# An antibody Fv against a Jeotgalibaca ribonuclease H-like protein

The target is a 14.7 kDa ribonuclease H-like protein from Jeotgalibaca, or possibly one domain of it.

Target sequence: MIRVFIDGAANPKKQQSGIGAVLIDNGQQLQLSKSLTDYYDNHETELIALQYVLDYLLESNKQDELIFCHSDSKMLVDAVNKRYSRKENHMKHLNLILTSLKKFSQFYLKWVPERDNRGADQLARVALNK

Starting Fv: VH: EVQLVQSGPELKKPGASVKVSCKASGYTFTKSYLNWVRQAPGQGLEWMGWIKPGKGKTTYADDFKGRFVFSLDTSVSTAYLQISSLKAEDTAVYYCERMHKESNWGQGTLVTVSS VL: DIQVTQSPSSLSASVGDRVTITCITSTDPLGFFNWYQQKPGKVPKLLISGDVILQPGVPSRFSGSGSGTDFTLTISSLQPEDVATYYCLQLDVDQFTFGQGTKVEIK

Computed backbone of the complex, before any changes:
Amino acid sequence: MIRVFIDGAANPKKQQSGIGAVLIDNGQQLQLSKSLTDYYDNHETELIALQYVLDYLLESNKQDELIFCHSDSKMLVDAVNKRYSRKENHMKHLNLILTSLKKFSQFYLKWVPERDNRGADQLARVALNK
Amino acid sequence: EVQLVQSGPELKKPGASVKVSCKASGYTFTKSYLNWVRQAPGQGLEWMGWIKPGKGKTTYADDFKGRFVFSLDTSVSTAYLQISSLKAEDTAVYYCERMHKESNWGQGTLVTVSS
Amino acid sequence: DIQVTQSPSSLSASVGDRVTITCITSTDPLGFFNWYQQKPGKVPKLLISGDVILQPGVPSRFSGSGSGTDFTLTISSLQPEDVATYYCLQLDVDQFTFGQGTKVEIK
């Protein structure tokens, strides 16, 4: 079983975007921090953060694990659980996420307040300063 | 079609051992955790723990640490529950359940412990 | 240790009534809830996964809700085929815990 915390970050003034994640697998912690080549807004970075973690888990052959994923983005959690987003640019990211999720045996996504997501937030902010 | 087929009912005396089998088909056995769940007659469901086929990693609920052992034989896609030093309170139906978004249950195995 | 308290232990209602079943945890482990239905003489069946996700083939009168430590299964209009015992299962990374069950009967 793997517990995951994800966050995105954007700096519109510097045109920088990043993502962060904390993965806890059997008491072992993995920290992911990635600067994005292109600029994406805060909402798009949340979607990209989830996709990045799904890609990591698939490359690591962890798709058959029980995945407990947490995000402080209500937009992300609602979009994934409803399998729909009103905005076209969000729906494009969401469609990739939903395609990836078909490959997972059990994936759960729940909203958490920002105070319970500080590790992922810090990793996303570190990525902005690459 | 996914199926979990469990071994037949067991009648045992206190102090004996029993081994319940759960044979899986219709999916890749090593890709899903298996839960073991107990239900005493007229009672609710109790989560006993899980086993991950492949490396055989296990977790046991606190009340099931000790006399209860999960094992597997991947060559025949079968999981096992062994109960040692059987007590009358071990009388129950024992289920295996595939931990998957589709969720699949074995038919249950009645173990009766009677002097 | 996470304690799960399911209530009520039993209820009797008329066809068409709204029924609610509640599970409360002693702490919030950031876990998830599944809801199961067990009809008499049958194996349990998953109704709702991940607090809110209705399983395929489950009637839309069933719904899950809640947050933090309080979680609810709702049957918006009770039907005769809904006579069963309902269980929540709290999923934490380290341990799963069933509620005690709720027997639902028709008057």
């Amino acid at each position: 079983m793997i517990r995951v915390f994800i966050d995105g970050a954007a700096n519109p003034k510097k045109q920088q975007s990043g993502i962060g994640a904390v993965l806890i697998d059997n008491g072992q912690q993995l920290q992911l921090s990635k600067s994005l080549t292109d600029y994406y807004d805060n909402h798009e970075t949340e979607l990209i953060a989830l996709q990045y973690v799904l890609d990591y888990l698939l490359e690591s052959n962890k798709q058959d694990e029980l995945i407990f994923c947490h995000s402080d983005s209500k937009m992300l959690v609602d979009a994934v659980n409803k399998r729909y987003s009103r905005k076209e640019n969000h729906m494009k990211h969401l469609n990739l996420i939903l395609t990836s999720l078909k490959k997972f045996s059990q994936f759960y996504l729940k909203w958490v307040p920002e105070r319970d997501n500080r590790g992922a937030d810090q990793l996303a902010r570190v990525a902005l300063n690459k | 079609e996914v199926q979990l087929v469990q071994s037949g009912p067991e009648l045992k005396k206190p102090g004996a051992s029993v081994k319940v089998s759960c044979k899986a088909s219709g999916y890749t056995f090593t890709k899903s955790y298996l839960n073991w769940v107990r239900q005493a007659p007229g009672q609710g469901l109790e989560w006993m723990g899980w086993i991950k086929p492949g490396k055989g990693k296990t977790t046991y609920a606190d009340d099931f640490k000790g006399r209860f052992v999960f094992s597997l034989d991947t060559s025949v896609s079968t999981a096992y529950l062994q109960i040692s030093s059987l007590k009358a309170e071990d009388t129950a139906v024992y289920y295996c359940e595939r931990m998957h978004k589709e969720s699949n249950w074995g038919q249950g195995t009645l173990v009766t412990v009677s002097s | 240790d996470i304690q799960v308290t399911q209530s009520p232990s039993s209820l009797s209602a008329s066809v068409g009534d709204r029924v609610t079943i509640t599970c409360i945890t002693s702490t919030d482990p950031l876990g998830f809830f599944n809801w199961y239905q067990q009809k008499p003489g049958k194996v349990p069946k998953l109704l709702i996964s991940g607090d809110v996700i209705l399983q395929p083939g489950v009637p839309s009168r069933f719904s899950g809700s809640g947050s933090g430590t309080d979680f609810t299964l709702t049957i918006s209009s009770l039907q005769p085929e809904d006579v069963a015992t309902y269980y929540c299962l709290q999923l934490d990374v380290d341990q799963f815990t069933f509620g005690q069950g709720t027997k639902v009967e028709i008057k």

The site spans strands bearing Arg3, Phe68, His70, Tyr108 and Lys110, and loops bearing Met1, Asp64, Glu65, Leu66 and Ser105. Binder residues are marked HC (heavy chain) or LC (light chain) and numbered sequentially along each chain; unmarked residues are the target's. All structures and binding outcomes here are computed, and none is measured. Each variant is built on and compared with the incumbent, the best design so far.

## CDR-H2 and CDR-H3

The first change, HC K52F, replaces a lysine that only grazes Asp64 and Glu65. With it, the binder likely ranks alongside the starting design, which remains the incumbent. HC Phe52 packs on Asp64, and HC Lys31 and HC Lys55 gain salt bridges to the acidic loop, but LC Val93 leaves Phe68, perhaps offsetting these gains.

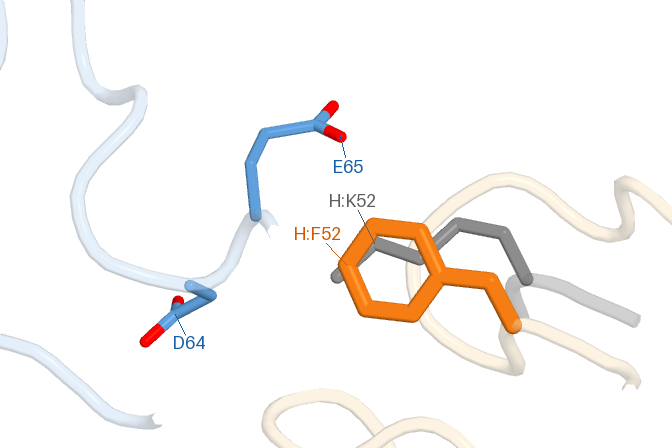
HC K52F beside Asp64 and Glu65, with the old side chain gray, the new one orange and target residues blue. Here and below, any dashes link polar atoms that lie close in one sampled model; only those that persist from model to model count as bonds in the text.

HC T58P changes a residue with no steady target contact, and the accompanying HC M99H changes one that brushes Met1, Leu66 and Gln106. The predicted effect on binding is positive, and both are carried forward. HC His99 packs on Leu66 and hydrogen-bonds to Tyr108, while HC Pro58 stays off the target. A polar ring plausibly suits this partly hydrophobic spot, though neither change is tested alone.

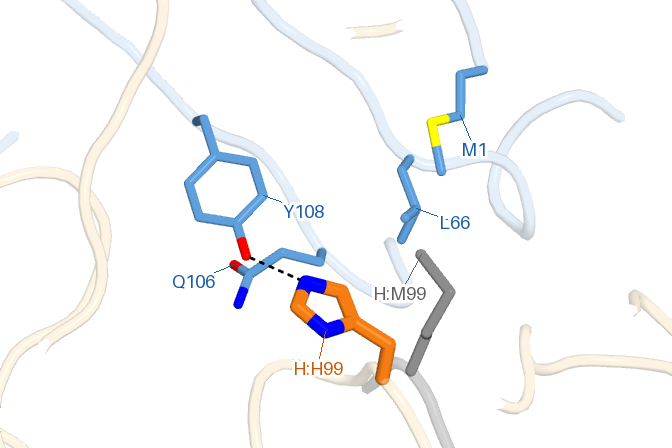
HC M99H with Met1, Leu66, Gln106 and Tyr108.

## The light chain at the strands

LC D92S and LC V93K replace an aspartate salt-bridged to Arg3 and a valine lying against Met1, Arg3 and Phe68. Where they are made, predicted affinity slips. LC Ser92 makes only glancing contacts, and LC Lys93 retains just Met1. Lost packing and a positive charge near Arg3 may both contribute.

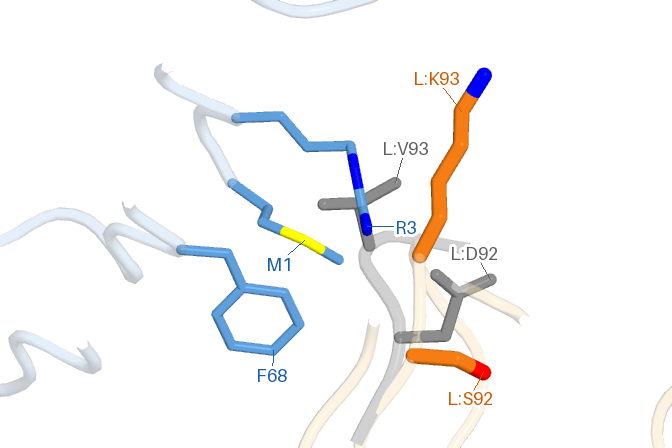
LC V93K and LC D92S with Met1, Arg3 and Phe68.

LC G50K and LC L91F enlarge a glycine that skims Tyr108 and a leucine packed on Phe68 and Tyr108. For this variant, predicted affinity declines steeply. No reliable pose emerges, so crowding around Tyr108 is only a conjecture.

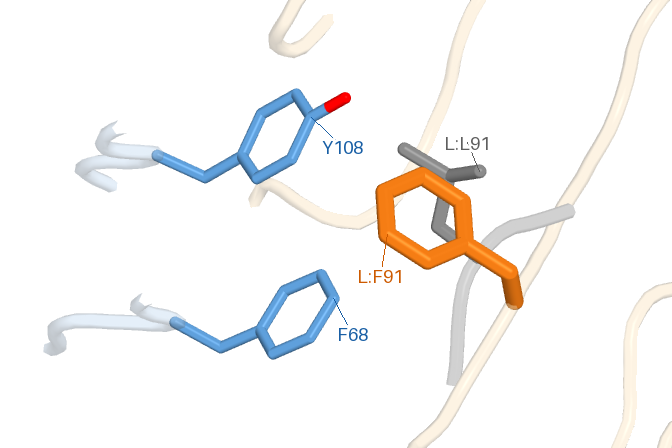
LC L91F, laid onto the earlier design's pose, with Phe68 and Tyr108.

LC L91Q alone changes that same leucine against Phe68 and Tyr108. The binder likely ranks far below the incumbent. The glutamine keeps Phe68 but loses Tyr108, and HC Tyr33 stops packing on Met1 and Leu66. A polar amide is probably a poor substitute for leucine against these aromatic rings.

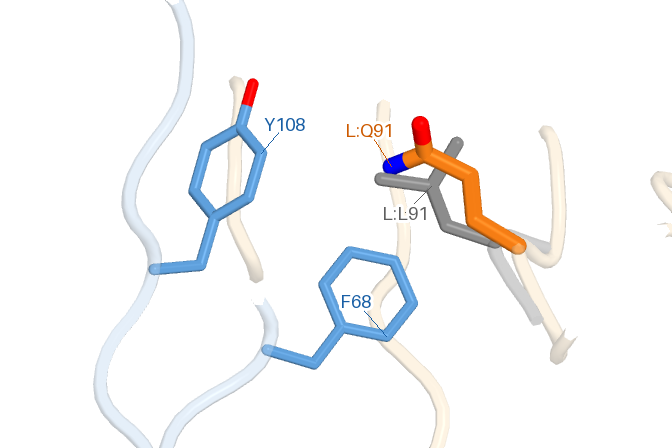
LC L91Q with Phe68 and Tyr108.

## CDR-H1 and CDR-L1

HC Y33D replaces a tyrosine that packs on Met1, Glu65 and Leu66 and hydrogen-bonds to Glu65 and the Met1 backbone. The computed effect on binding is strongly negative. The aspartate holds no lasting contact, probably because it is short and shares the charge of Asp64 and Glu65.

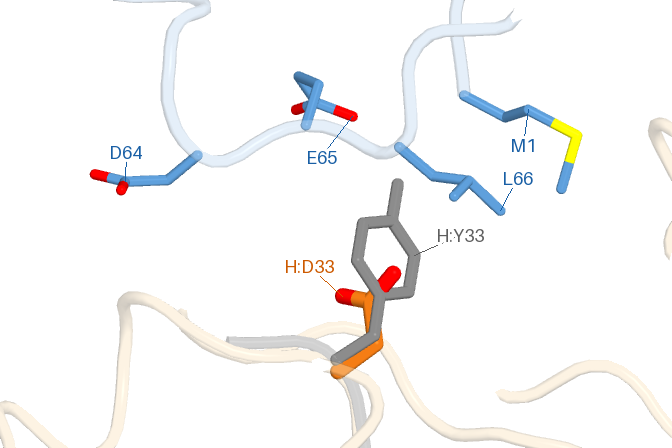
HC Y33D with Met1, Asp64, Glu65 and Leu66.

HC Y33H puts a smaller ring in place of the same tyrosine. Here predicted affinity slips. The histidine only brushes Asp64 and Leu66, and although HC Lys52 gains a salt bridge to Glu65, a ring without tyrosine's reach and hydroxyl seems insufficient.

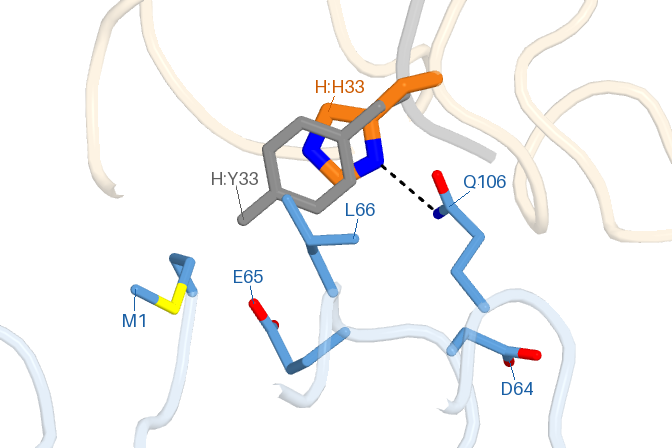
HC Y33H with Met1, Asp64, Glu65, Leu66 and Gln106.

LC L30W is paired with LC F32S. The leucine packs on Phe5 and hydrogen-bonds through its backbone to Arg3 and His70, while the phenylalanine covers Phe68, His70, Tyr108, Leu109 and Lys110. For this variant, modelled affinity declines sharply. Its pose cannot be placed with confidence, and either the added bulk or the missing phenyl ring could be responsible.

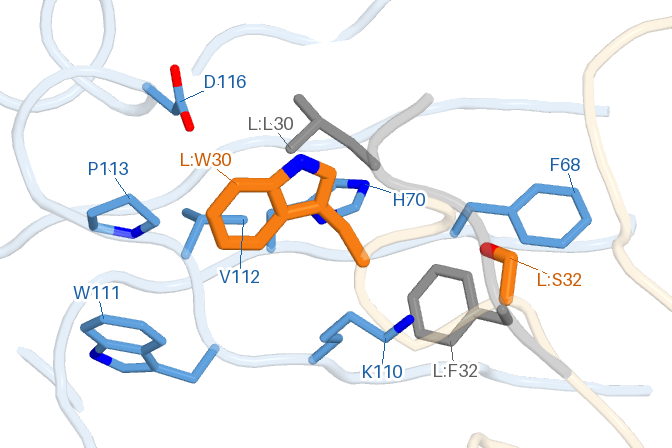
LC L30W and LC F32S, laid onto the earlier design's pose, with Phe68, His70, Lys110 and nearby residues.

## CDR-H2, CDR-L1 and their neighbours

HC K52F returns, now with LC G31A. In the incumbent the lysine packs on Asp64, and the glycine backbone hydrogen-bonds to Lys110. With both changes the binder likely ranks above the incumbent, and both are kept. HC Phe52 lies on Asp64 and Glu65, LC Ala31 preserves the backbone bond, and HC Lys31 gains a salt bridge to Asp64. Since HC K52F was neutral earlier, the benefit may come from the alanine, the pairing or the altered background.

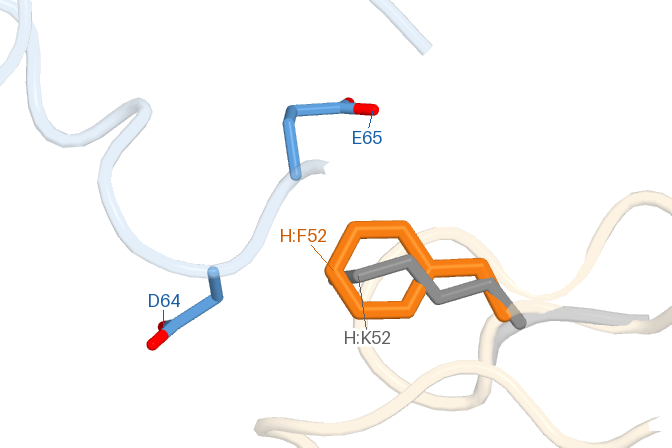
HC K52F with Asp64 and Glu65.

LC F32K replaces the ring spread across the strands, while the framework change LC S49T alters a serine grazing Gln106 and Tyr108. The predicted effect on binding is strongly negative. LC Lys32 reaches Lys110 and the Leu109 backbone but gives up Phe68, His70 and Tyr108, and LC Thr49 remains marginal. Lost aromatic packing is a plausible cause.

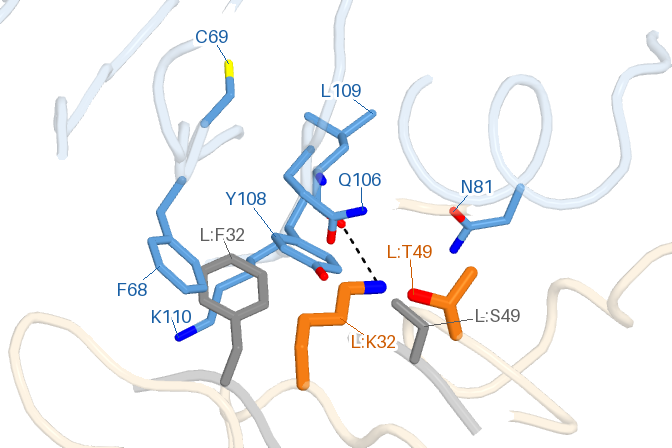
LC F32K and LC S49T with Phe68, Tyr108, Leu109, Lys110 and nearby residues.

HC W50V shrinks a tryptophan that rests on Met1. Where it is made, predicted affinity climbs, and the variant becomes the incumbent. The valine hardly reaches Met1, but LC Phe96 now packs on Phe68. Removing bulk may let neighbouring residues settle against the target.

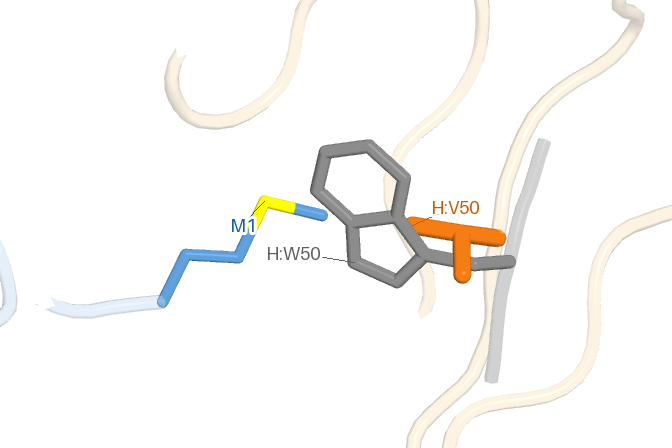
HC W50V with Met1.

HC S32G and LC G50T change residues in faint contact with Ser105 and Tyr108, respectively. For this variant, computed affinity declines steeply. The HC Gly32 backbone hydrogen-bonds to Ser105 and LC Thr50 packs on Tyr108, yet HC Tyr33 loses Met1 and its bond to Glu65. The new contacts apparently come at the cost of a more valuable arrangement.

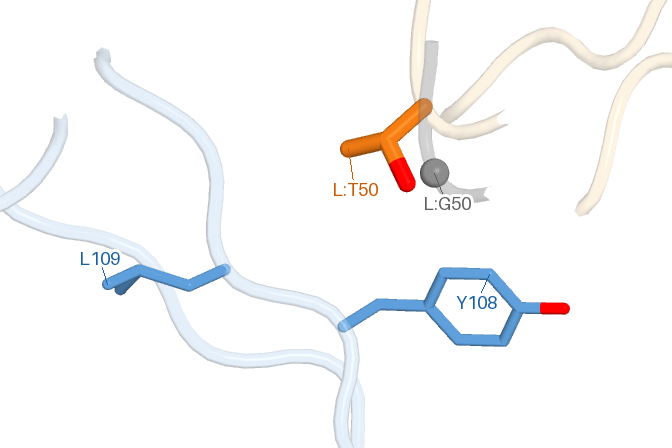
LC G50T with Tyr108 and Leu109.

## Around Met1 and the adjoining strands

HC Y33S removes the tyrosine spanning Met1, Glu65 and Leu66, and LC D94Y replaces an aspartate at the fringe of Met1. The binder likely ranks below the incumbent. LC Tyr94 packs on Met1 and hydrogen-bonds to its backbone, but HC Ser33 only skims Leu66. The new tyrosine seems unable to replace the old one, leaving Glu65 without its partner.

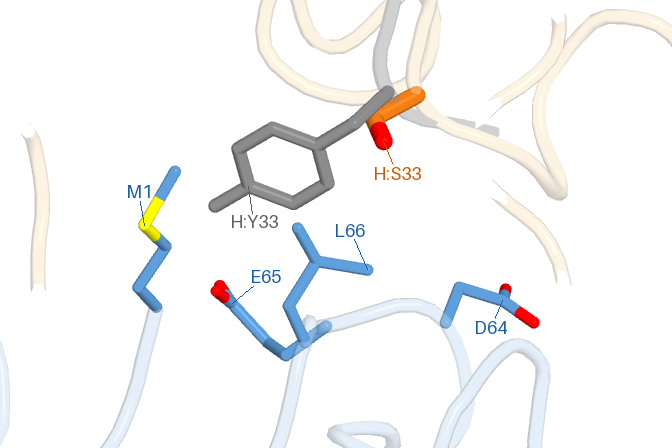
HC Y33S with Met1, Asp64, Glu65 and Leu66.

LC D92G removes the aspartate that pairs with Arg3. The predicted effect on binding is neutral, and the incumbent stands. The glycine barely meets Met1, but LC Asp28 takes over the salt bridge, which may explain the tolerance. This hints that the earlier loss with LC D92S and LC V93K owes more to the lysine.

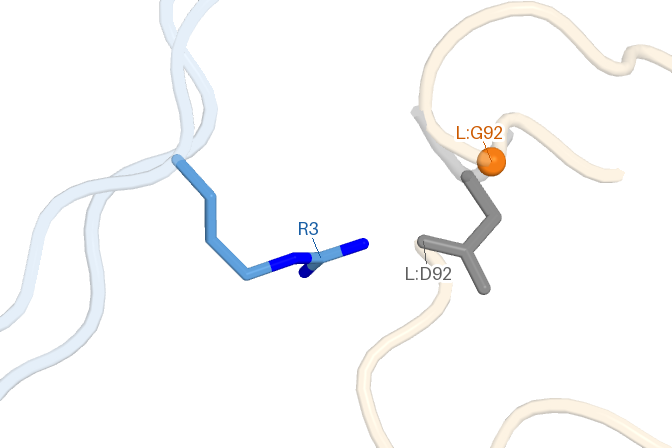
LC D92G with Arg3.

HC Y33Q again replaces the tyrosine at Met1, Glu65 and Leu66, this time with LC F96L, which changes a ring packed on Met1 and Phe68. Where both are made, predicted affinity drops heavily. HC Gln33 hydrogen-bonds to Gln106 instead, and LC Leu96 has no stable contact. Stripping both rings from around Met1 probably costs more than the new bond returns.

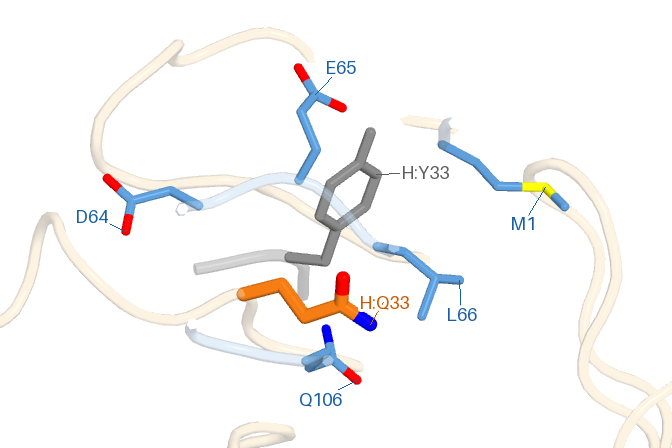
HC Y33Q with Met1, Asp64, Glu65, Leu66 and Gln106.

LC P29E changes a proline lightly touching Lys110, Val112 and Asp116, and LC F32R replaces the ring lying across the strands. For this variant, modelled affinity declines sharply. LC Glu29 only grazes Pro113 and Arg115. LC Arg32 keeps much of the packing and hydrogen-bonds to His70 and the Cys69 backbone, so its own contacts do not explain the loss. A positive charge beside Lys110, a looser loop without proline, or the lost bond from HC His99 to Tyr108 may contribute.

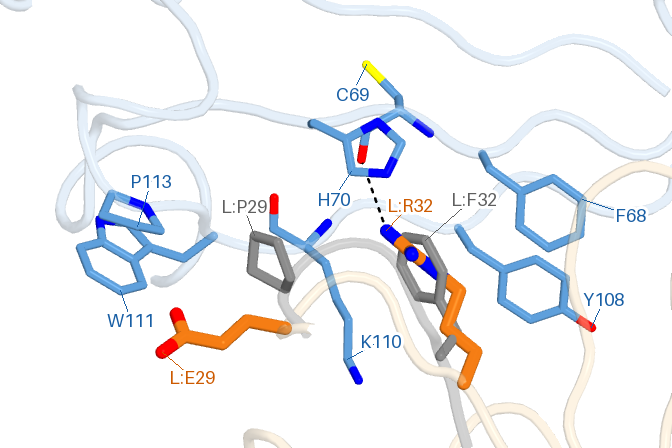
LC F32R and LC P29E with Phe68, Cys69, His70, Tyr108, Lys110 and nearby residues.

## The resulting interface

The best design overall carries HC W50V, HC K52F, HC T58P, HC M99H and LC G31A. It is predicted to bind far better than the start, with a confidently modelled interface.

Final Fv: VH: EVQLVQSGPELKKPGASVKVSCKASGYTFTKSYLNWVRQAPGQGLEWMGVIFPGKGKPTYADDFKGRFVFSLDTSVSTAYLQISSLKAEDTAVYYCERHHKESNWGQGTLVTVSS VL: DIQVTQSPSSLSASVGDRVTITCITSTDPLAFFNWYQQKPGKVPKLLISGDVILQPGVPSRFSGSGSGTDFTLTISSLQPEDVATYYCLQLDVDQFTFGQGTKVEIK

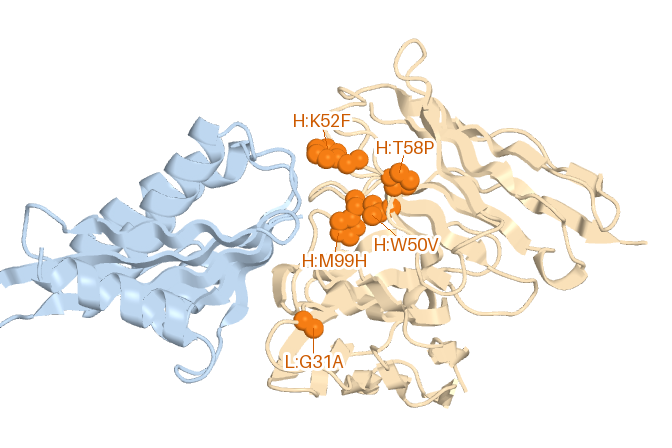
The final complex, with the target pale blue, the binder pale orange and side chains that differ from the start as orange spheres.

The predictions favor tyrosine at HC 33 to span Met1, Glu65 and Leu66, leucine at LC 91 against Phe68 and Tyr108, and phenylalanine at LC 32 across the strands, although that ring is only ever changed alongside another residue. They prefer valine to tryptophan at HC 50. HC His99 at Leu66 and Tyr108, and HC Phe52 on the acidic loop, are favored as members of pairs.

Around this core, the model retains hydrophobic LC Val93 and LC Phe96 near Met1 and Phe68, and HC Lys101 bonded to the backbone around Ser105. Complementary charges line the edge, with HC Lys31 at Asp64, HC Lys55 at Glu65, LC Asp51 at Lys110, and either LC Asp92 or LC Asp28 at Arg3.

The predictions disfavor smaller residues at HC 33, especially aspartate, and a polar amide at LC 91. On the weaker evidence of paired changes, they also argue against positive charge at LC 32 or LC 93 and added bulk at LC 50.